# Antibody mutations at a BolA family protein interface

The target is a BolA family protein from Neorickettsia: MPVEEKEITRLLLDAFPDVDPETDMHLVDTVGDKDHYLLKIRSTSFAGKSAVERHRLVVSALGEILKGRLHSISIETKVKS

The starting Fv, with VH and VL each numbered sequentially: VH: QVQLQESGPGLVKPSETLSLTCTVSGFSISTSSWHWVRQAPGKGLEWLGVIIYTGDAEYNTPFTSRLTISVDTSKNQFSLKLSSVTAADTAVYYCARDIGYYLDHWGQGTLVTVSS VL: EIVLTQSPDFQSVTPKEKVTITCRASQSVSKNLHWYQQKPDQSPKLLIKHVSTLASGIPSRFSGSGSGTDFTLTINSLEAEDAATYYCQQSYGAQDTFGQGTKLEIK

Folding the sequences together gives this model.
């Protein structure tokens, strides 16, 4: 099922309130089908966490859309200083 | 729905390498983190490790010298290799999906016996 | 390393009675504490996520509570199909861990 970019963005901003969507986040619909995305995100919430832990945090924030709606999202995380 | 299926040899000789693959269907392997958990006969669950699609992994500390988890995104699979096995490694091995810090889907498990 | 200690290891229980199983963490795990049910010769099944949220399809006789280091799984009116082994799991740290398990049998 298609998932709009604004829905993904809303879930991420709710979970990571320090993130500025203009400077701390980059979300691309890689195919144009609203079902395959690349996300780059940086947050202070990632401090002290391994790459696996940061990925689990972002997946948790997206929650239910990953269970049945969104089929593919590649996630790159960085610590925001 | 996501489905997970373990595959690999059911019998491994001592000192050799145990090798298992989990095939994931229904979703891209990039959408979750992927775990291996084992259970020796009559014993509790033992967490082995987790991997994400980039190849970054975390391992249970006692296993760091013997355990490798890997991912093949093109096949939508992740794998386990455990070297230098002994009878203590005889167990049912499960793969599992983590979507929000909990394991919501598990494979059926595969018994691996380490025997001469 | 975060160790989870369950109590009791084993309990024989009469149907319809209330059952309480505890899980104690060696350090705070916040709300990243989950419960699984495993029946003989089956894979574990998610029962409760994040301390108190029932997984889909789990009967309301199951409940969870606690915070930080002390957590409880409750079965308010035990049914025969609840005979199983129950595990707590933490996912707060970089490495997940499971409790040693609590086996429930029907008298």
């Amino acid at each position: 099922m298609p998932v709009e970019e604004k829905e993904i963005t809303r879930l991420l901003l709710d979970a990571f309130p320090d993130v500025d969507p203009e400077t701390d986040m980059h979300l691309v619909d890689t195919v144009g089908d609203k079902d395959h995305y690349l996300l780059k995100i940086r947050s202070t919430s990632f401090a002290g966490k391994s790459a696996v832990e940061r990925h689990r945090l972002v997946v948790s924030a997206l929650g239910e859309i990953l269970k049945g709606r969104l089929h593919s999202i590649s996630i790159e995380t960085k610590v925001k200083s | 729905q996501v489905q997970l299926q373990e595959s690999g040899p059911g019998l491994v000789k001592p000192s050799e390498t145990l090798s298992l693959t989990c095939t994931v269907s229904g979703f891209s392997i990039s959408t979750s983190s992927w775990h291996w958990v084992r259970q020796a006969p009559g014993k509790g669950l033992e967490w082995l490790g987790v991997i994400i699609y980039t190849g970054d992994a975390e391992y249970n500390t006692p296993f760091t010298s013997r355990l490798t988890i890997s991912v093949d995104t093109s096949k939508n699979q992740f794998s386990l290799k455990l070297s230098s096995v002994t009878a203590a490694d005889t167990a049912v091995y499960y793969c599992a999906r983590d979507i929000g810090y909990y394991l919501d889907h598990w494979g059926q498990g595969t018994l691996v016996t380490v025997s001469s | 390393e975060i160790v989870l200690t369950q109590s009791p290891d084993f309990q024989s229980v009469t149907p319809k009675e209330k059952v309480t199983i505890t899980c104690r963490a060696s350090q705070s795990v916040s709300k990243n504490l989950h419960w699984y049910q495993q029946k003989p010769d089956q894979s574990p099944k998610l029962l409760i996520k994040h301390v108190s949220t029932l997984a889909s399809g789990i009967p309301s006789r199951f409940s969870g509570s606690g915070s930080g280091t002390d957590f409880t799984l409750t079965i308010n009116s035990l049914e025969a199909e609840d005979a199983a082994t129950y595990y707590c799991q933490q996912s707060y740290g970089a490495q997940d861990t499971f409790g040693q398990g609590t086996k429930l049998e029907i008298k």

Every structure and binding outcome here comes from computation, not experiment.

## VH CDR-H1, CDR-H2 and VL CDR-L3

The first mutant combines VH S32D and I52L. VH S32 grazes target H55, and VH I52 rests against target A51, V52 and H55. How would you characterise the effect on binding?

Strongly unfavourable: predicted binding falls far below the start, which remains the current lead. No reliable pose emerges, so contacts cannot explain the loss.

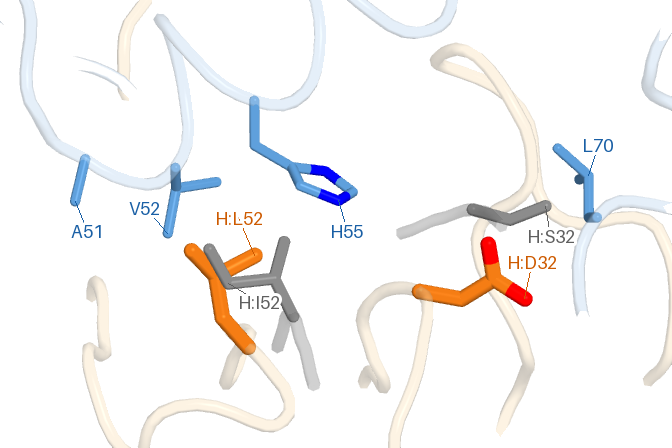
VH I52L and S32D, with old side chains gray, new ones orange, and target A51, V52, H55 and L70 blue. The close-ups each come from a single predicted structure, whose polar contacts are dashed; the text follows the consensus of the predictions, so the two can differ.

VH G26 skims target H71, while VL D96 forms a salt bridge with target R56. Is the antibody a worse binder after VH G26A and VL D96K?

Yes, it is predicted to bind worse, and both are dropped. VH A26 still skims target H71, but VL K96 puts a positive charge beside target R56, making repulsion the likelier cause.

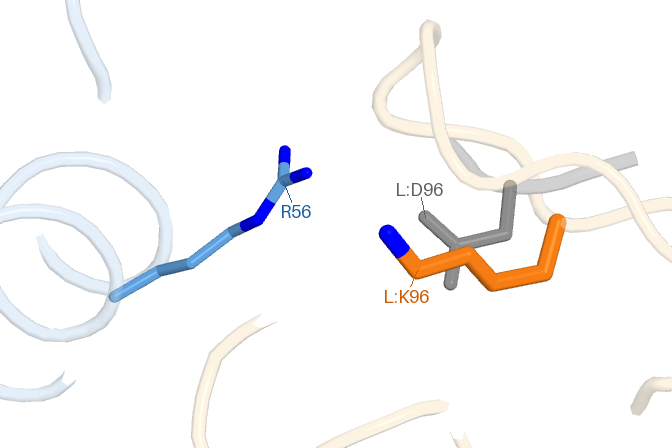
VL D96K beside target R56.

VH T31 lies against target S72, and VH E58 hydrogen-bonds to target S50 and touches V52. What is the expected outcome of VH T31M with E58D?

Probably improved binding, and this mutant becomes the current lead. VH M31 spans target H71, S72 and I73, while VH D58 keeps the old contacts but sits near the like-charged target E53. Methionine's longer reach may explain the gain, though neither mutation is tested alone.

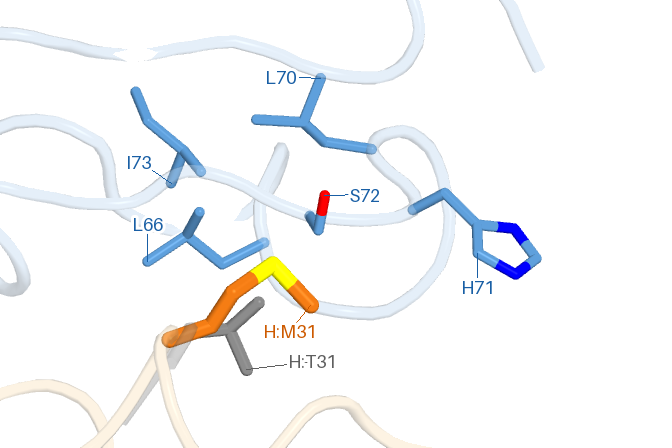
VH T31M with target L66, L70, H71, S72 and I73.

VH S32 grazes target H55, while VH Y53 contacts target H55, S74 and I75, hydrogen-bonding to the I75 backbone. What effect do VH S32A and Y53H have?

A neutral one: predicted binding is about the same, so neither is kept. VH A32 remains a marginal contact. VH H53 loses the tyrosine's packing but retains its hydrogen bond, which may be the more important interaction.

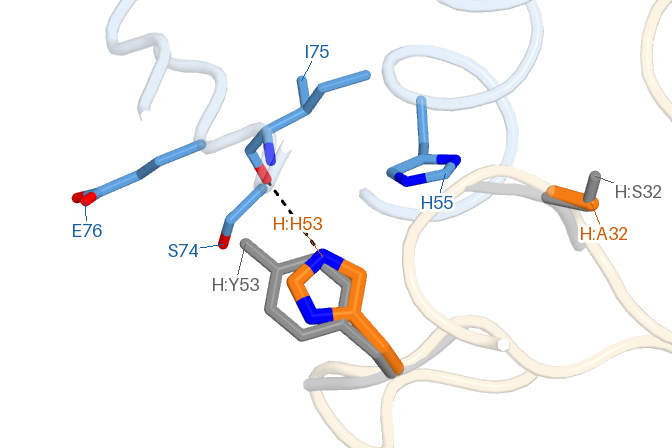
VH Y53H and S32A with target H55, S74, I75 and E76.

VH S30 hydrogen-bonds to target H55 and the backbone of target I73. Does VH S30I, paired with S32A beside target H55, bind worse than the current lead?

No, it is predicted to bind better, and both carry forward. VH I30 trades those bonds for packing against target I73 and S74, and VH I99 gains contacts with target V59 and S60. Nonpolar contact with the strand may help, but the isoleucine's share is not isolated.

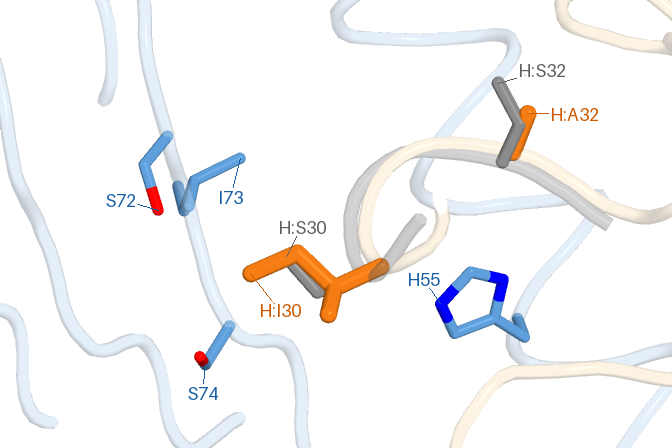
VH S30I and S32A with target H55, S72, I73 and S74.

## The CDR3 loops and the target's helical face

VH D98 forms a salt bridge with target R56. What outcome would you expect from VH D98G?

Probably improved binding, giving a new current lead. VH G98 has no lasting target contact and VH I99 loses several, but the VH G100 backbone now hydrogen-bonds to target R56. Glycine may let the loop settle differently while VL D96 still balances the arginine's charge.

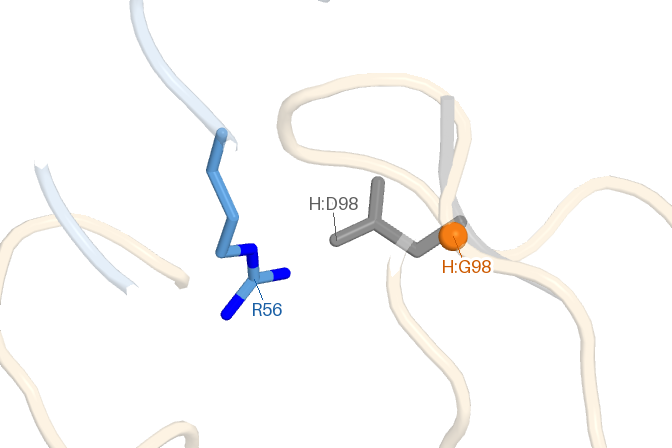
VH D98G near target R56.

VL G93 only brushes target E53, and VL D96 pairs with target R56. How do VL G93R and D96P affect binding?

Very unfavourably: predicted binding suffers greatly, and both are discarded. There is no dependable pose to interpret, though proline removes the acidic partner of target R56 and could distort the loop.

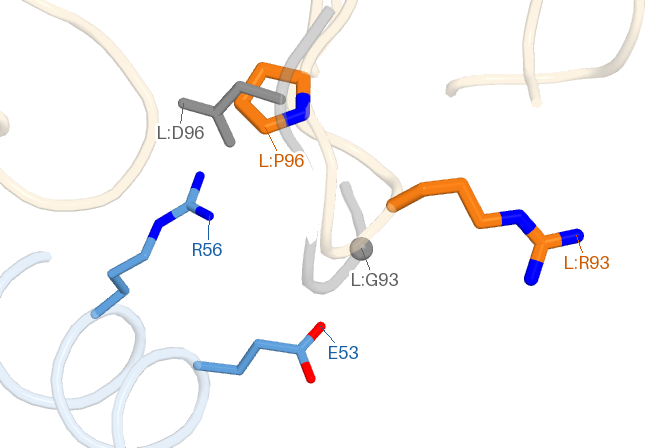
VL G93R and D96P with target E53 and R56.

VH G100 meets target R56 through a backbone hydrogen bond. Is the VH G100E mutant a worse binder than the current lead?

Yes, modelled binding is worse, so glycine stays. VH E100 touches target G63 and forms a salt bridge with target K67, but approaches the negative target E64. The salt bridges from VH D104 to target K67 and from VL K49 to target E64 vanish, suggesting that glutamate displaces more than it adds.

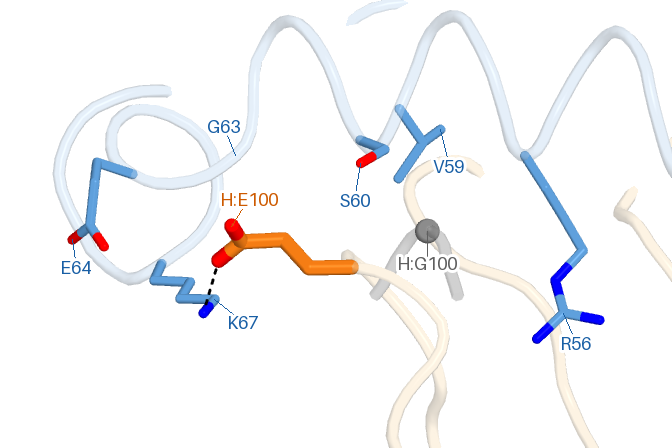
VH G100E with target R56, V59, S60, G63, E64 and K67.

## VH CDR-H1 and CDR-H3 around target L66 to I73

VH M31 covers target H71, S72 and I73, while VH A32 scarcely reaches target H55. What is the expected outcome of VH M31I with A32L?

Probably diminished binding, and neither is kept. Both new side chains reach target L66, but VH I31 misses target I73, and VH Y53 loses its contact with target H55 and its hydrogen bond to target S74. Branched bulk may shift the neighbouring loop.

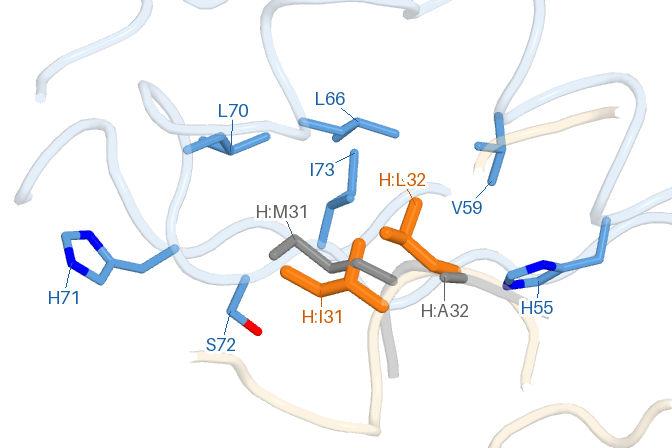
VH M31I and A32L with target H55, V59, L66 and L70 to I73.

VH M31 lies along target H71 to I73, and VH Y102 hydrogen-bonds to target K67. How would you describe the effect of VH M31W with Y102T?

Strongly unfavourable: computed binding drops sharply, and the current lead stands. VH W31 contacts target L66, L70 and I73, while VH T102 loses the hydrogen bond. VH I99 and D104 also let go of target K67. Either the large ring or the missing tyrosine could be responsible.

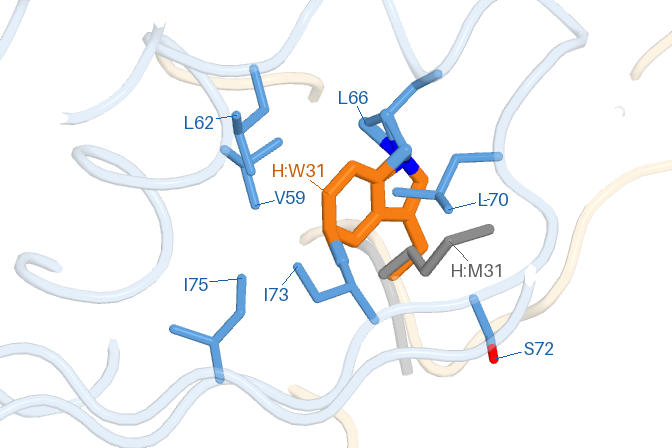
VH M31W with target V59, L62, L66, L70, S72, I73 and I75.

VH S28 and R97 make only glancing contact with target H71 and K67, respectively. Is binding worse after VH S28E and R97W?

Yes, it is predicted to be far worse, and both are dropped. VH E28 stays peripheral, VH W97 has no stable target contact, and VH V50 and Y53 lose contacts. The mutated residues' own contacts explain little, though the arginine may support the shape of CDR-H3.

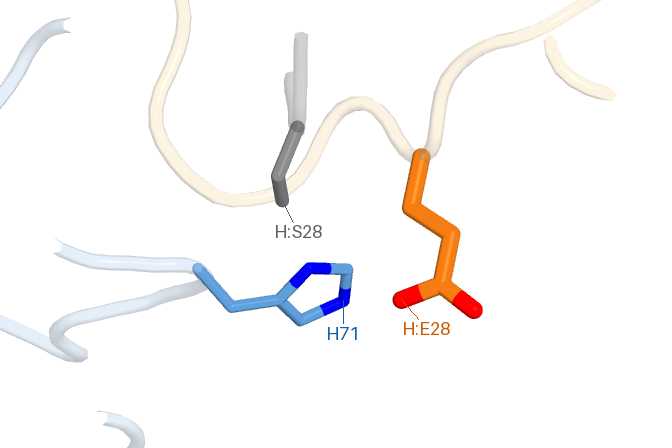
VH S28E near target H71.

## Around target R56 and the neighbouring strand

The VH G100 backbone hydrogen-bonds to target R56. What should be expected of VH G100L?

Probably greatly diminished binding, so it is not adopted. Leucine contacts target V59, G63 and K67, but the backbone bond goes, and VH V50 and Y53 lose contacts. Together with the glutamate result, this suggests that the position needs glycine's small size or flexibility.

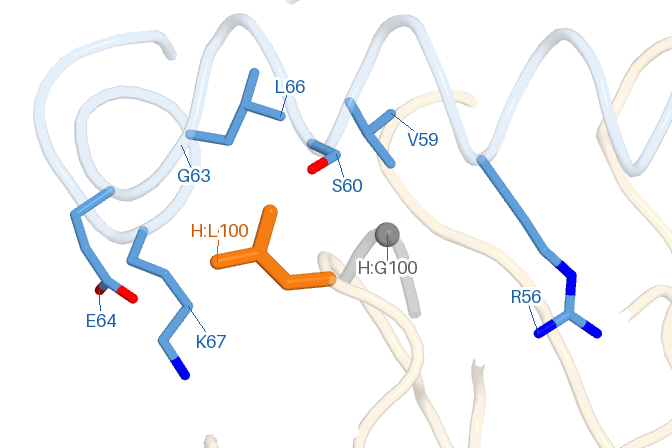
VH G100L with target R56, V59, S60, G63, E64, L66 and K67.

VL D96 offers its negative charge to target R56. What is the effect of VL D96F alone?

Unfavourable: predicted binding suffers, and aspartate stays. The ring lies against target R56, which also gains a backbone hydrogen bond from VL G93, but these apparently cannot replace the salt bridge. The lysine and proline mutants fit this reading.

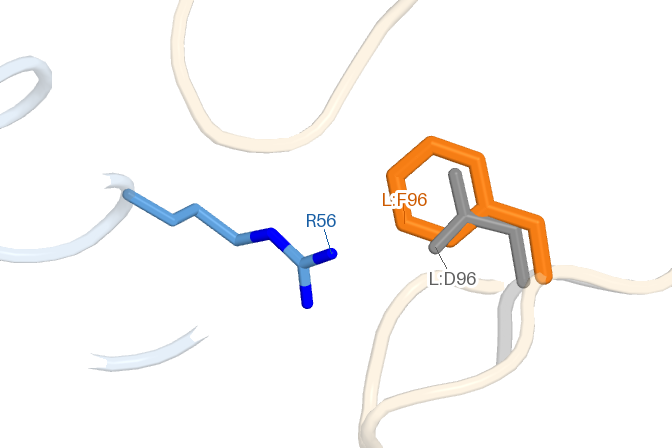
VL D96F beside target R56.

VH M31 spans target H71 to I73, and VH R97 brushes target K67. Do VH M31Q and R97A make a worse binder than the current lead?

Yes, a far worse one by prediction, and neither carries forward. VH Q31 touches only target S72, and VH A97 makes no persistent contact. A polar amide may suit this patch poorly, but both mutants lacking VH R97 fare very badly, so the cause is unresolved.

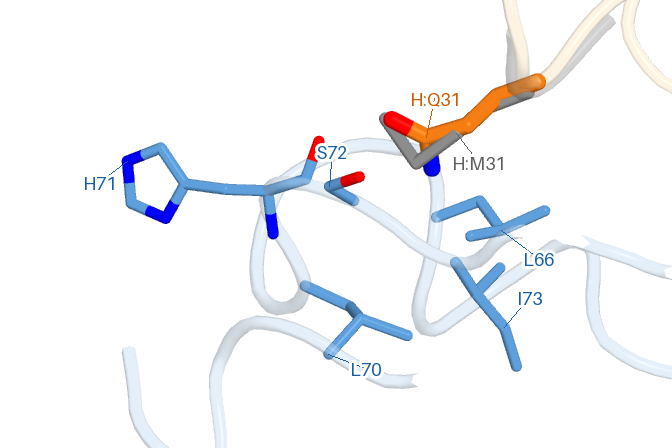
VH M31Q with target L66, L70, H71, S72 and I73.

VH H35 hardly reaches target R56. What is the likely outcome of VH H35Q?

Probably diminished binding, so histidine remains. Glutamine's contact is just as faint, yet VH Y53 loses its hydrogen bond to target S74 and VH Y101 leaves target L57. The histidine may act indirectly by positioning the loops.

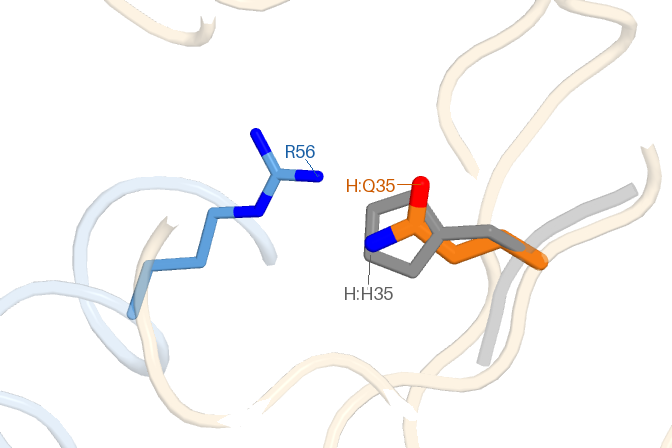
VH H35Q near target R56.

VH I30 rests on target S74, while the framework residue VL K49 forms a salt bridge with target E64 close to target K67. How do VH I30T and VL K49E affect binding?

Neutrally: predicted binding is essentially unaltered, and the current lead is retained. VH T30 restores the hydrogen bonds that serine made to target H55 and I73, while VL E49 disengages from the target. The mutations may each matter little, or may offset each other.

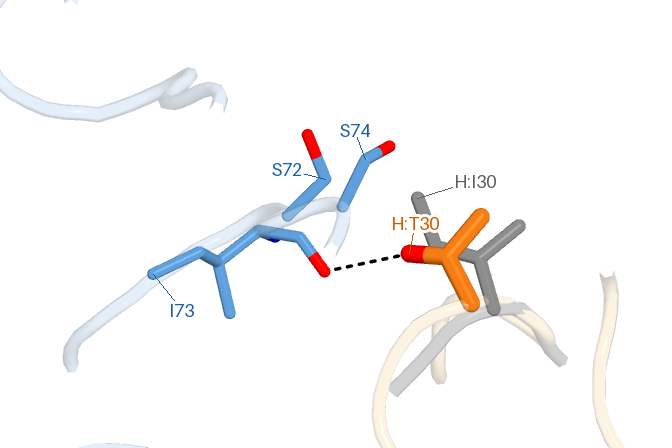
VH I30T with target S72, I73 and S74.

## The whole interface

The best design carries VH S30I, T31M, S32A, E58D and D98G, and is predicted to bind far better than the start, with a confidently modelled interface.

Its sequence: VH: QVQLQESGPGLVKPSETLSLTCTVSGFSIIMASWHWVRQAPGKGLEWLGVIIYTGDADYNTPFTSRLTISVDTSKNQFSLKLSSVTAADTAVYYCARGIGYYLDHWGQGTLVTVSS VL: EIVLTQSPDFQSVTPKEKVTITCRASQSVSKNLHWYQQKPDQSPKLLIKHVSTLASGIPSRFSGSGSGTDFTLTINSLEAEDAATYYCQQSYGAQDTFGQGTKLEIK

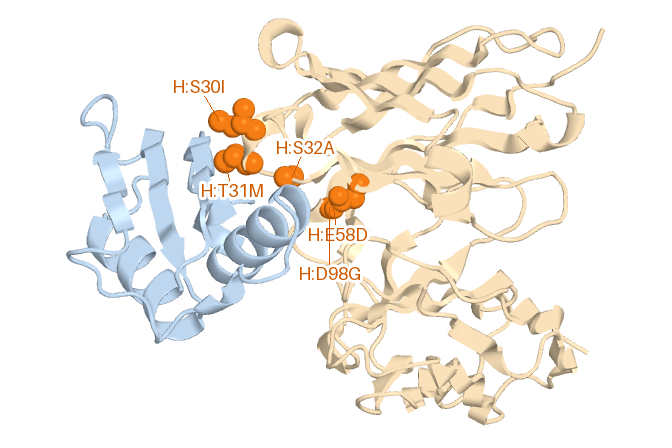
The final complex, with the target pale blue, the binder pale orange and side chains that differ from the start as orange spheres.

Along target H71 to I75, the predictions favour flexible, nonpolar methionine at VH 31, isoleucine or perhaps threonine at VH 30, a small residue at VH 32, and a hydrogen-bonding ring at VH 53. All of these preferences rest on paired mutations.

On the helical face, they favour aspartate at VL 96 for target R56, with glycines at VH 98 and 100. In the final model, nonpolar VH V50 and I52 cover target V52, VH Y101 lies against target L57 and S60, and VH I99, Y102 and D104 hold target K67.

The predictions argue against adding a large side chain at VH 100, removing the negative charge at VL 96, or replacing VH H35. Less certainly, they also disfavour crowding VH 31 and 32 or replacing VH R97.